# A helical minibinder against ribosomal protein uS15

The site on small ribosomal subunit protein uS15 from Mesomycoplasma hyopneumoniae poses a mixed chemical problem. Its helices display hydrophobic side chains among many lysines and arginines, so a partner has to cover nonpolar surface while accommodating long, flexible, positively charged neighbours. The partner here is a minibinder of 92 residues. Both the structures and the changes in binding described below are computed predictions rather than measurements.

Target sequence: MISKARKQEIILKFGKNPKNTGNTSVQIALLTEDIERLKLHFLKNKKDKHSMRGFIAKVNKRKKLLNYLRINSFDTYKETIEALNIRK

Starting binder sequence: SEEEEEEEEEEEEEEERELAALEAELDAILTIVQRLYRAFEAAEKKGGGGGDDDEAEALEDALIKAIMKFIAKLEKVDAKIAKVVKAREAKQ

A model of the two together, with the target as the first chain:
């Protein structure tokens, strides 16, 4: 699903920081990849109601983690947003 | 200078306030989606043995529209996050 090269890039960039914020950035990155894939899947398969529940859950989790980073480590938050190319 | 610091603080606060407003809008749409999803599930269970598919179909259509609105708003939230980062970056 997520390419091994992409996943490894995310882990190398953020995994060097062993604090919770580094692990949080990895989780956000993986959730963002899943959210984009599910968004495209749902747009093509609008009646796949089983994917709707998973999509909503991932968006909510990413929102919580992003808020955690913004409050606790803005530098990590900035790096995560830039690396994930959220809206470019 | 002191004037430059004041302007940067005001801009940062405005961008963060706008993000919070967009997040509140996203939460409101999510509440509607969840309500419609539960109503759709209930209508499906009632209609499984009956011939009243119109209610379930109408709720399904409403649910799909609400999900599309949620996706569009999520894209706006993500774009605003990028602007908040840039506004705070200028302060550094």
């Amino acid at each position: 699903m997520i390419s091994k090269a992409r996943k490894q890039e995310i882990i190398l960039k953020f995994g060097k920081n062993p604090k919770n914020t580094g692990n949080t950035s990895v989780q956000i990155a993986l959730l963002t990849e899943d959210i984009e894939r599910l968004k495209l899947h749902f747009l093509k398969n609008k009646k796949d109601k089983h994917s709707m529940r998973g999509f909503i859950a991932k968006v909510n989790k990413r929102k919580k983690l992003l808020n955690y980073l913004r409050i606790n480590s803005f530098d990590t938050y900035k790096e995560t947003i830039e690396a994930l190319n959220i809206r470019k | 200078s002191e004037e430059e610091e004041e302007e940067e603080e005001e801009e940062e606060e405005e961008e963060e306030r706008e993000l919070a407003a967009l997040e509140a809008e996203l939460d409101a749409i999510l509440t509607i989606v969840q309500r419609l999803y539960r109503a759709f599930e209930a209508a499906e269970k009632k209609g499984g043995g009956g011939g009243d598919d119109d209610e379930a179909e109408a709720l399904e259509d409403a649910l799909i529209k609400a999900i599309m609105k949620f996706i569009a708003k999520l894209e706006k939230v993500d774009a605003k996050i990028a602007k908040v980062v840039k506004a705070r970056e200028a302060k550094q």

Each trial alters the working design, meaning the best design so far, and is compared with it. Changes always refer to binder positions.

## The salt bridges and their neighbours

As far as predicted binding goes, L19K/L63I is detrimental. In the starting design, binder Leu19 on helix 1 only grazes target Arg70, while binder Leu63 on helix 2 rests against target Met52. The variant cannot be placed reliably on the target, so its contacts are unknown. A lysine near Arg70 may be repelled, and a branched isoleucine may fit differently from leucine, but the effects cannot be separated. Neither change is kept.

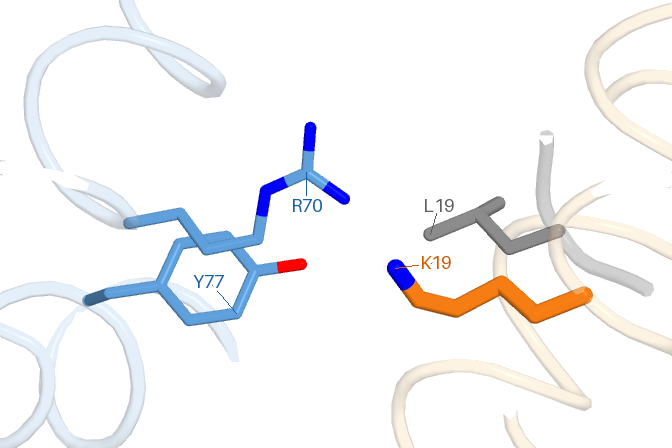
L19K is shown with target Arg70 and Tyr77, with the old side chain in gray, the new one in orange and target residues in blue. In every panel, a dashed line is a polar contact in that particular model; the text goes by what most predictions agree on, which may be fewer bonds.

Predicted affinity following A79N stays about level with that of the working design. Binder Ala79 on helix 2 has no persistent contact with the target, whereas the longer asparagine reaches Arg87 in a target loop. This peripheral contact apparently adds little, and the working design retains alanine.

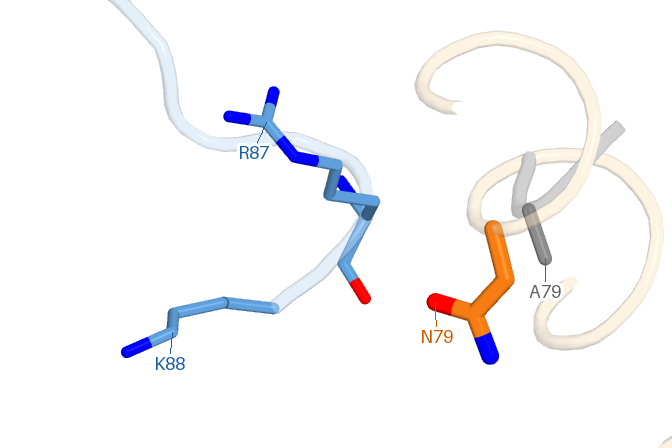
A79N is shown with target Arg87 and Lys88.

The E60K/R88E variant may well bind less tightly than the working design, according to the prediction. Near opposite ends of helix 2, binder Glu60 lies against target Lys47 and forms a salt bridge with target Lys49, and binder Arg88 leans on target Phe74. No dependable arrangement emerges after the charge reversals. Putting a lysine among target lysines is a plausible cause, although position 88 may contribute. The pair is dropped.

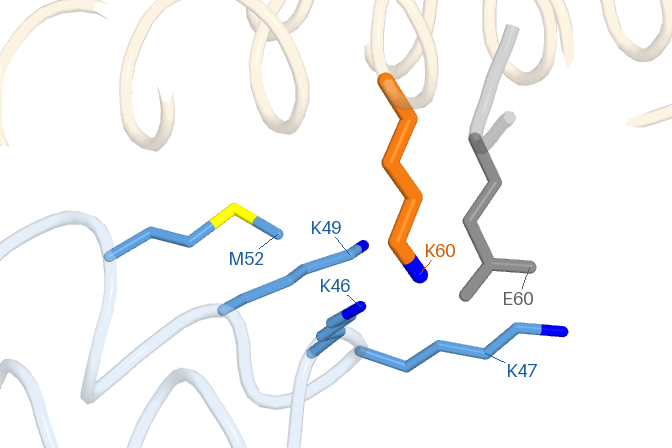
E60K is shown with target Lys46, Lys47, Lys49 and Met52.

Variant L19F/D27Q behaves in the modelling as a compromised binder. On helix 1, a bulky ring replaces the leucine that skims target Arg70, and a neutral amide replaces binder Asp27, the salt-bridge partner of target Lys63. Glutamine can form hydrogen bonds but cannot supply that charge pairing, which may explain some of the loss. The variant's placement is uncertain, and it is set aside.

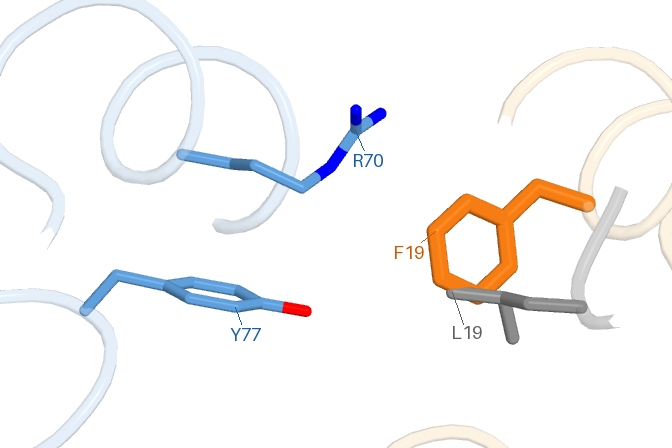
L19F is shown with target Arg70 and Tyr77.

The main point about E44Y/E75K is that it is predicted to weaken the interaction greatly. Binder Glu44 on helix 1 has only marginal contact with target Lys49, while binder Glu75 on helix 2 forms a salt bridge with target Lys39. The changes remove negative charge near both lysines and set a positive charge opposite Lys39. Repulsion is a reasonable inference, though there is no trustworthy model of the new complex to confirm it. Both glutamates stay.

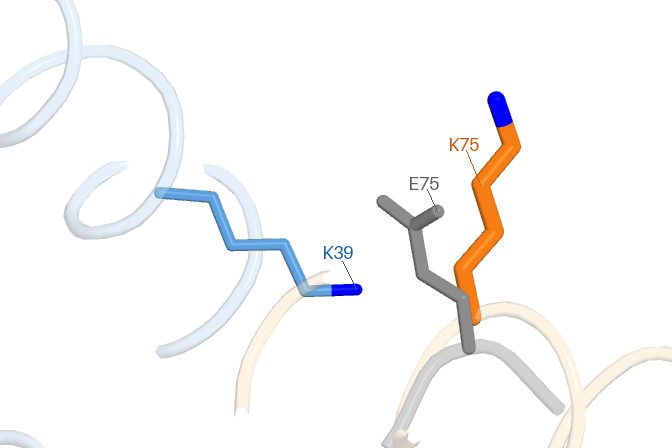
E75K is shown with target Lys39.

For computed binding, I71V/R88P is harmful. Binder Ile71, midway along helix 2, sits against target Lys39 and Phe55, and binder Arg88 meets target Phe74. Valine offers less nonpolar surface, and proline lacks the backbone amide hydrogen that a regular helix uses. Either could matter, and the variant's contacts remain unresolved. The starting sequence continues as the working design.

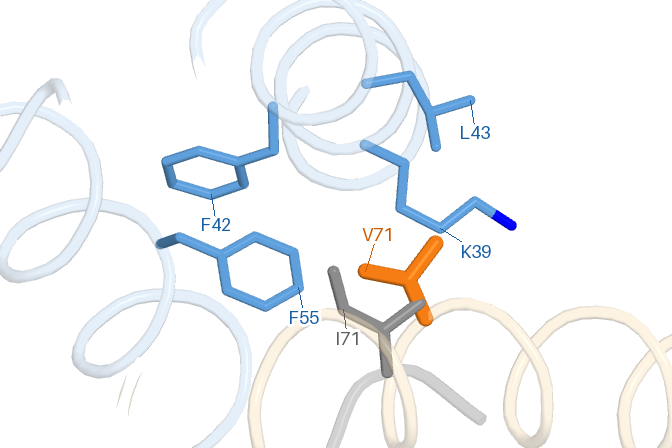
I71V is shown with target Lys39, Phe42, Leu43 and Phe55.

## The hydrophobic patch around target Ile56

Following V33H, predicted affinity increases greatly over that of the working design. Binder Val33 on helix 1 touches target Ile56, and histidine retains that contact while extending to target Met52. The larger, flat ring plausibly covers this patch better, with nitrogens that can tolerate exposure to water at its edge.

Contacts also shift elsewhere. Binder Glu23 exchanges its salt bridge with target Arg70 for packing against target Lys63 and a hydrogen bond to target Asn67, and binder Glu60 adds packing against target Lys49. Binder Leu63 and Ile67 lose contact with target Met52 and Phe42, respectively. The gain belongs to this single change, though it may arise partly from a resettling of the whole interface. V33H enters the working design.

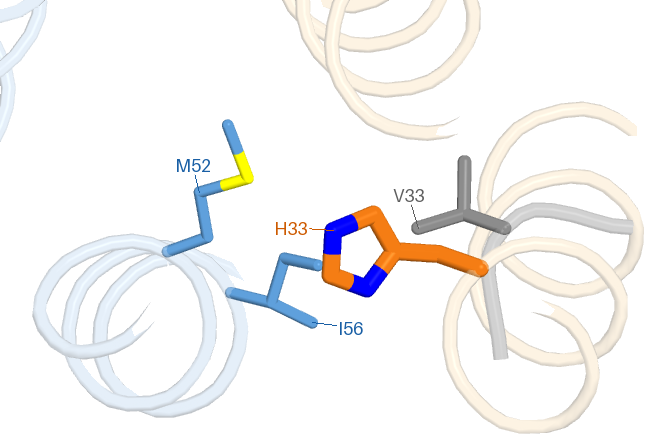
V33H is shown with target Met52 and Ile56.

Taken alone, F70L is expected to bind about as tightly as the working design. Binder Phe70 on helix 2 spans target Phe55, Ile56 and Val59, of which leucine reaches only Phe55. On helix 1, binder Leu30 and Gln34 gain contact with target Val59 and Ile56, respectively, and binder Tyr37 forms a hydrogen bond to the backbone of target Lys49. Meanwhile binder Glu23 loses target Lys63 and Asn67, and binder Leu63 loses target Lys49. Neighbouring side chains seem to compensate for the missing ring without any net advantage, and Phe70 stays.

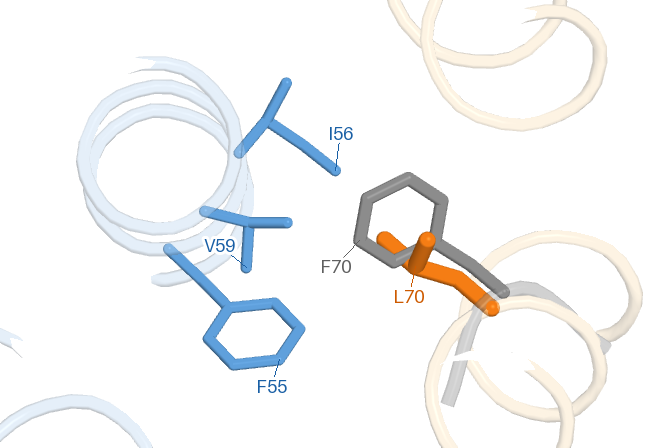
F70L is shown with target Phe55, Ile56 and Val59.

## The flanks of the central patch

Variant D78K/R88L is modelled as a severely compromised binder. On helix 2, binder Asp78 forms a salt bridge with target Arg62 but lies near the like charge of target Glu36. Binder Arg88 similarly contacts target Phe74 while sitting close to target Arg70. Although the changes could relieve both repulsions, they yield no reliable complex. Turning the attraction to Arg62 into a repulsion may outweigh any relief, but the leucine's share is unknown. Neither change is adopted.

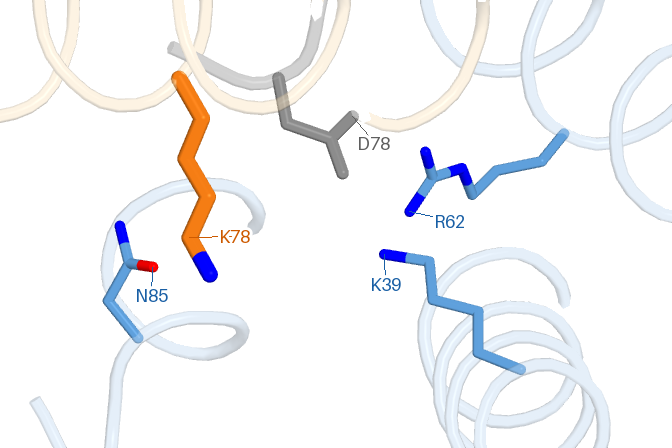
D78K is shown with target Lys39, Arg62 and Asn85, with the variant laid onto the earlier design's pose.

The predicted effect of L19A/L74I is to weaken the interaction sharply. Binder Leu19 brushes target Arg70 and Tyr77, while binder Leu74 on helix 2 presses against target Val59. Isoleucine branches closer to the backbone than leucine and may fit poorly there, and alanine removes bulk that could support helix 1. With no credible placement of the variant, the modest original contacts do not explain so large a loss. Both leucines are retained.

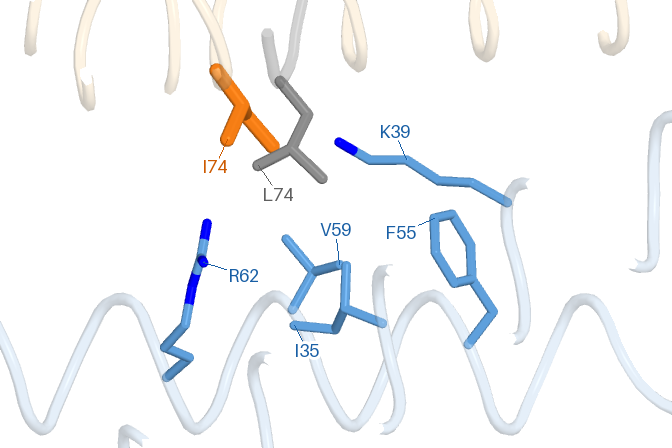
L74I is shown with target Ile35, Lys39, Phe55, Val59 and Arg62, with the variant superimposed on the earlier design's pose.

In terms of predicted binding, E23A/E60D is strongly detrimental. Binder Glu23 on helix 1 lies along target Lys63 and hydrogen-bonds to target Asn67, a bond that an alanine side chain cannot make. Binder Glu60 engages target Lys47 and Lys49, and aspartate preserves its charge with less reach. Shortening either side chain could undo these contacts, although the variant's binding geometry is undetermined. The working design is unchanged.

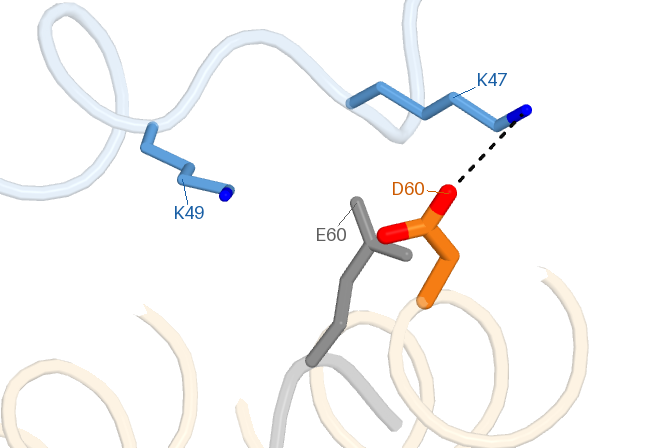
E60D is shown with target Lys47 and Lys49.

## The aromatic surfaces around target Phe42 and Phe74

With I67L/I81R, computed affinity increases relative to the working design. Both positions lie on helix 2. Binder Ile67 contacts target Met52, Phe55 and Ile56, and leucine trades Ile56 for target Phe42. Binder Ile81 touches the target's own Ile81, and arginine keeps that contact while adding target Leu66, despite approaching the positive charge of target Arg62. Binder Arg88 also ceases to lie close to target Arg70.

Leucine may suit the aromatic surface better, and the long aliphatic stem of arginine may serve as a packing group. Neither change can be credited alone, and both are carried forward.

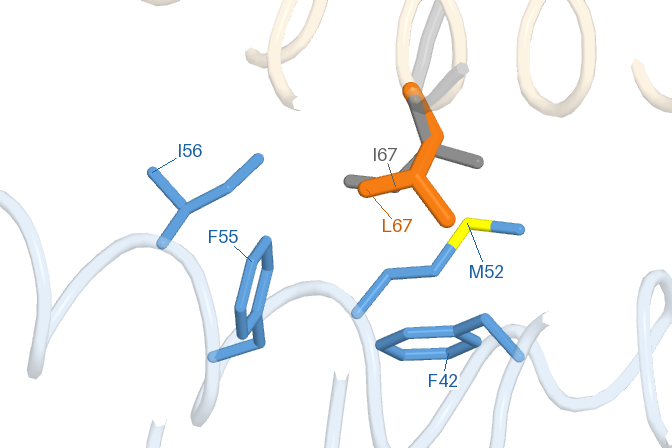
I67L is shown with target Phe42, Met52, Phe55 and Ile56.

The E75N/R81E variant may well bind less tightly than the working design, as modelled. Binder Glu75 by now makes only slight contact with target Lys39, and asparagine forms a hydrogen bond to it. Glutamate at binder position 81 keeps target Ile81, hydrogen-bonds to target Tyr77 and removes the like charge beside target Arg62, but gives up target Leu66. Elsewhere, binder Met68 gains target Phe42, binder Leu74 and Asp78 engage target Lys39, and binder Leu30 loses target Asn60.

These seemingly favorable exchanges do not readily explain the result. One possibility is that exposed hydrogen bonds, which compete with water, repay less than the lost packing. The pair is not kept.

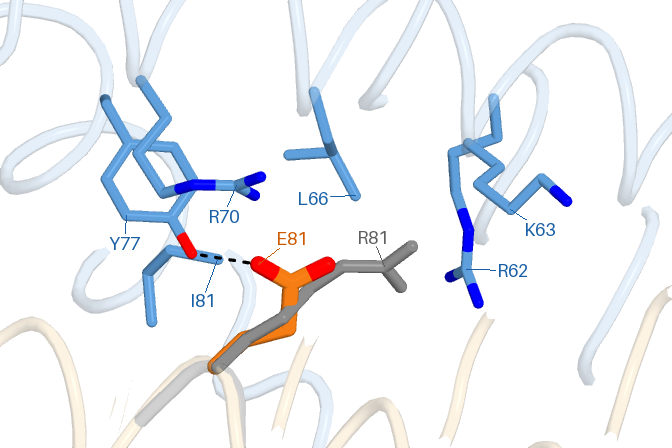
R81E is shown with target Arg62, Lys63, Leu66, Arg70, Tyr77 and Ile81.

Variant L30M/R88Y behaves in the prediction as an improved binder. On helix 1, binder Met30 contacts target Ile56 and Asn60, as leucine does before it. On helix 2, binder Tyr88 takes over the arginine's place against target Phe74, which now meets binder Val84 instead of Val85. Because the partners hardly change, any explanation is tentative: flexible methionine may fit more closely, and tyrosine may offer aromatic packing while removing positive charge. Both changes join the working design.

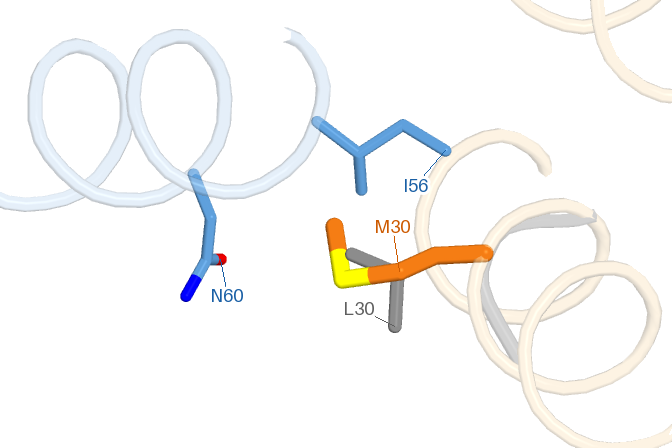
L30M is shown with target Ile56 and Asn60.

## The two ends of helix 2

The expected consequence of K45A/Y88E is a weaker interaction with the target. Binder position 45 on helix 1 makes no lasting contact as either lysine or alanine. Binder Glu88 still touches target Phe74, but presents a charged side chain where there was a ring. Binder Glu23 loses target Lys63 and Asn67, and binder Glu60 loses target Lys47. New contacts from binder Ile71, Leu74 and Val85 to target Phe42, Lys39 and Glu82, respectively, apparently do not compensate. Position 88 is the likelier cause, though it is not isolated, and both changes are discarded.

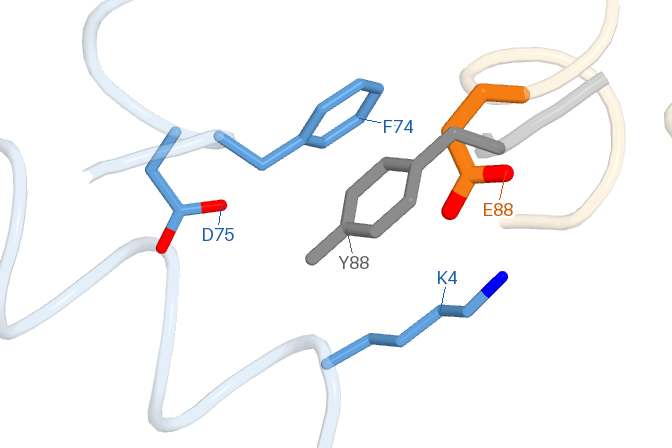
Y88E is shown with target Lys4, Phe74 and Asp75.

As far as modelled binding goes, L63M/V85T is highly detrimental. Methionine at binder position 63 retains target Lys49 and adds target Met52. Farther along the helix, binder Val85 nestles against target Tyr77, Lys78 and Ile81, whereas threonine keeps only Lys78. Binder Glu23, Glu60 and Val84 also lose their respective contacts with target Asn67, Lys47 and Phe74. Threonine resembles valine in shape but substitutes a hydroxyl for a methyl group, which probably suits this nonpolar surface poorly. The methionine may also disturb the fit, and neither change is retained.

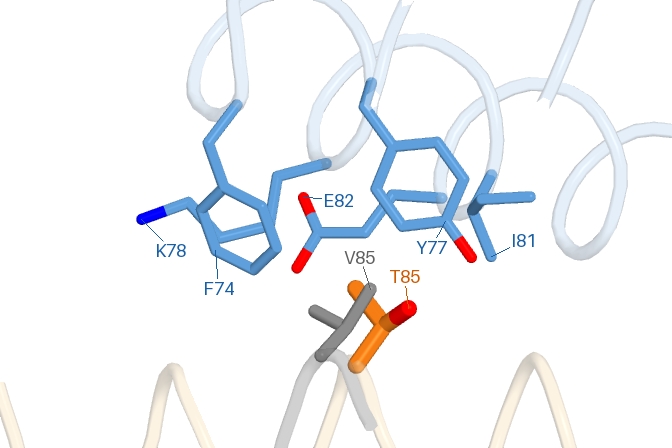
V85T is shown with target Phe74, Tyr77, Lys78, Ile81 and Glu82.

Following E60D alone, predicted affinity decreases greatly. Binder Glu60 rests against target Lys47 and Lys49 and forms a salt bridge with the latter, while the aspartate variant has no well-defined position on the target. The charge is the same and the side chain is just one methylene shorter, which suggests that reach matters, perhaps along with glutamate's greater preference for helices. This change could also account for the loss with E23A/E60D, leaving the effect of E23A unknown. Glu60 stays.

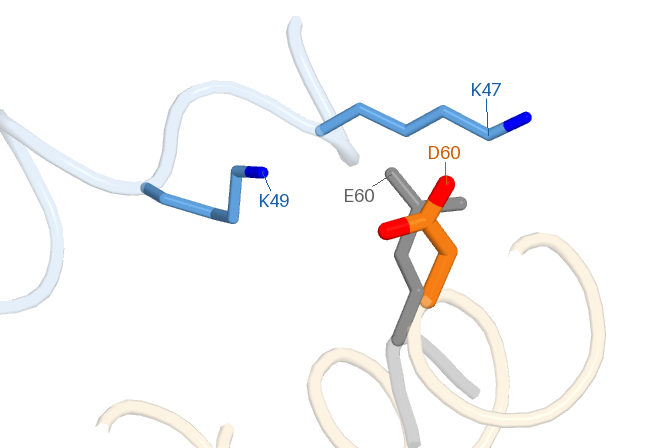
E60D is shown beside target Lys47 and Lys49.

## The interface as a whole

The best design overall carries L30M/V33H/I67L/I81R/R88Y and is predicted to bind far better than the starting design.

Final binder sequence: SEEEEEEEEEEEEEEERELAALEAELDAIMTIHQRLYRAFEAAEKKGGGGGDDDEAEALEDALIKALMKFIAKLEKVDAKRAKVVKAYEAKQ

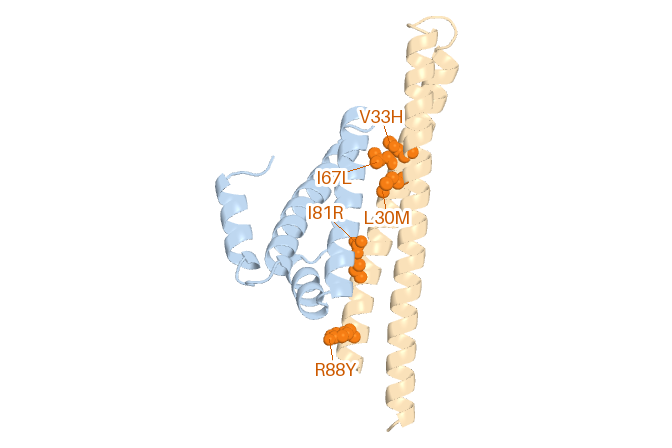
The final complex is shown with the target in pale blue, the binder in pale orange and the side chains that differ from the start as orange spheres.

The predictions favor a binder that covers the target's hydrophobic stretch of Phe42, Met52, Phe55, Ile56 and Val59. Histidine at binder position 33 has the clearest support, and nonpolar side chains at 30, 67, 70, 71 and 74 complete the cover, with either phenylalanine or leucine tolerated at 70. A second surface, formed by target Leu66, Phe74, Tyr77 and Ile81, appears to prefer a long side chain at binder position 81, valine at 85 and an aromatic ring at 88, although these preferences come from paired changes.

Around this packing, the predictions favor acidic side chains facing the target's positive charges. Binder position 60 calls specifically for glutamate opposite target Lys49, and binder Asp27, Glu41, Glu75, Asp78 and Glu89 pair with target Lys63, Arg53, Lys39, Arg62 and Lys78, respectively. The modelled outcomes argue against lysine at binder positions 60, 75 and 78, a polar group at 85, and glutamate or proline at 88. They also caution against assuming that similar residues are interchangeable, since side-chain length and branching appear to matter here alongside charge.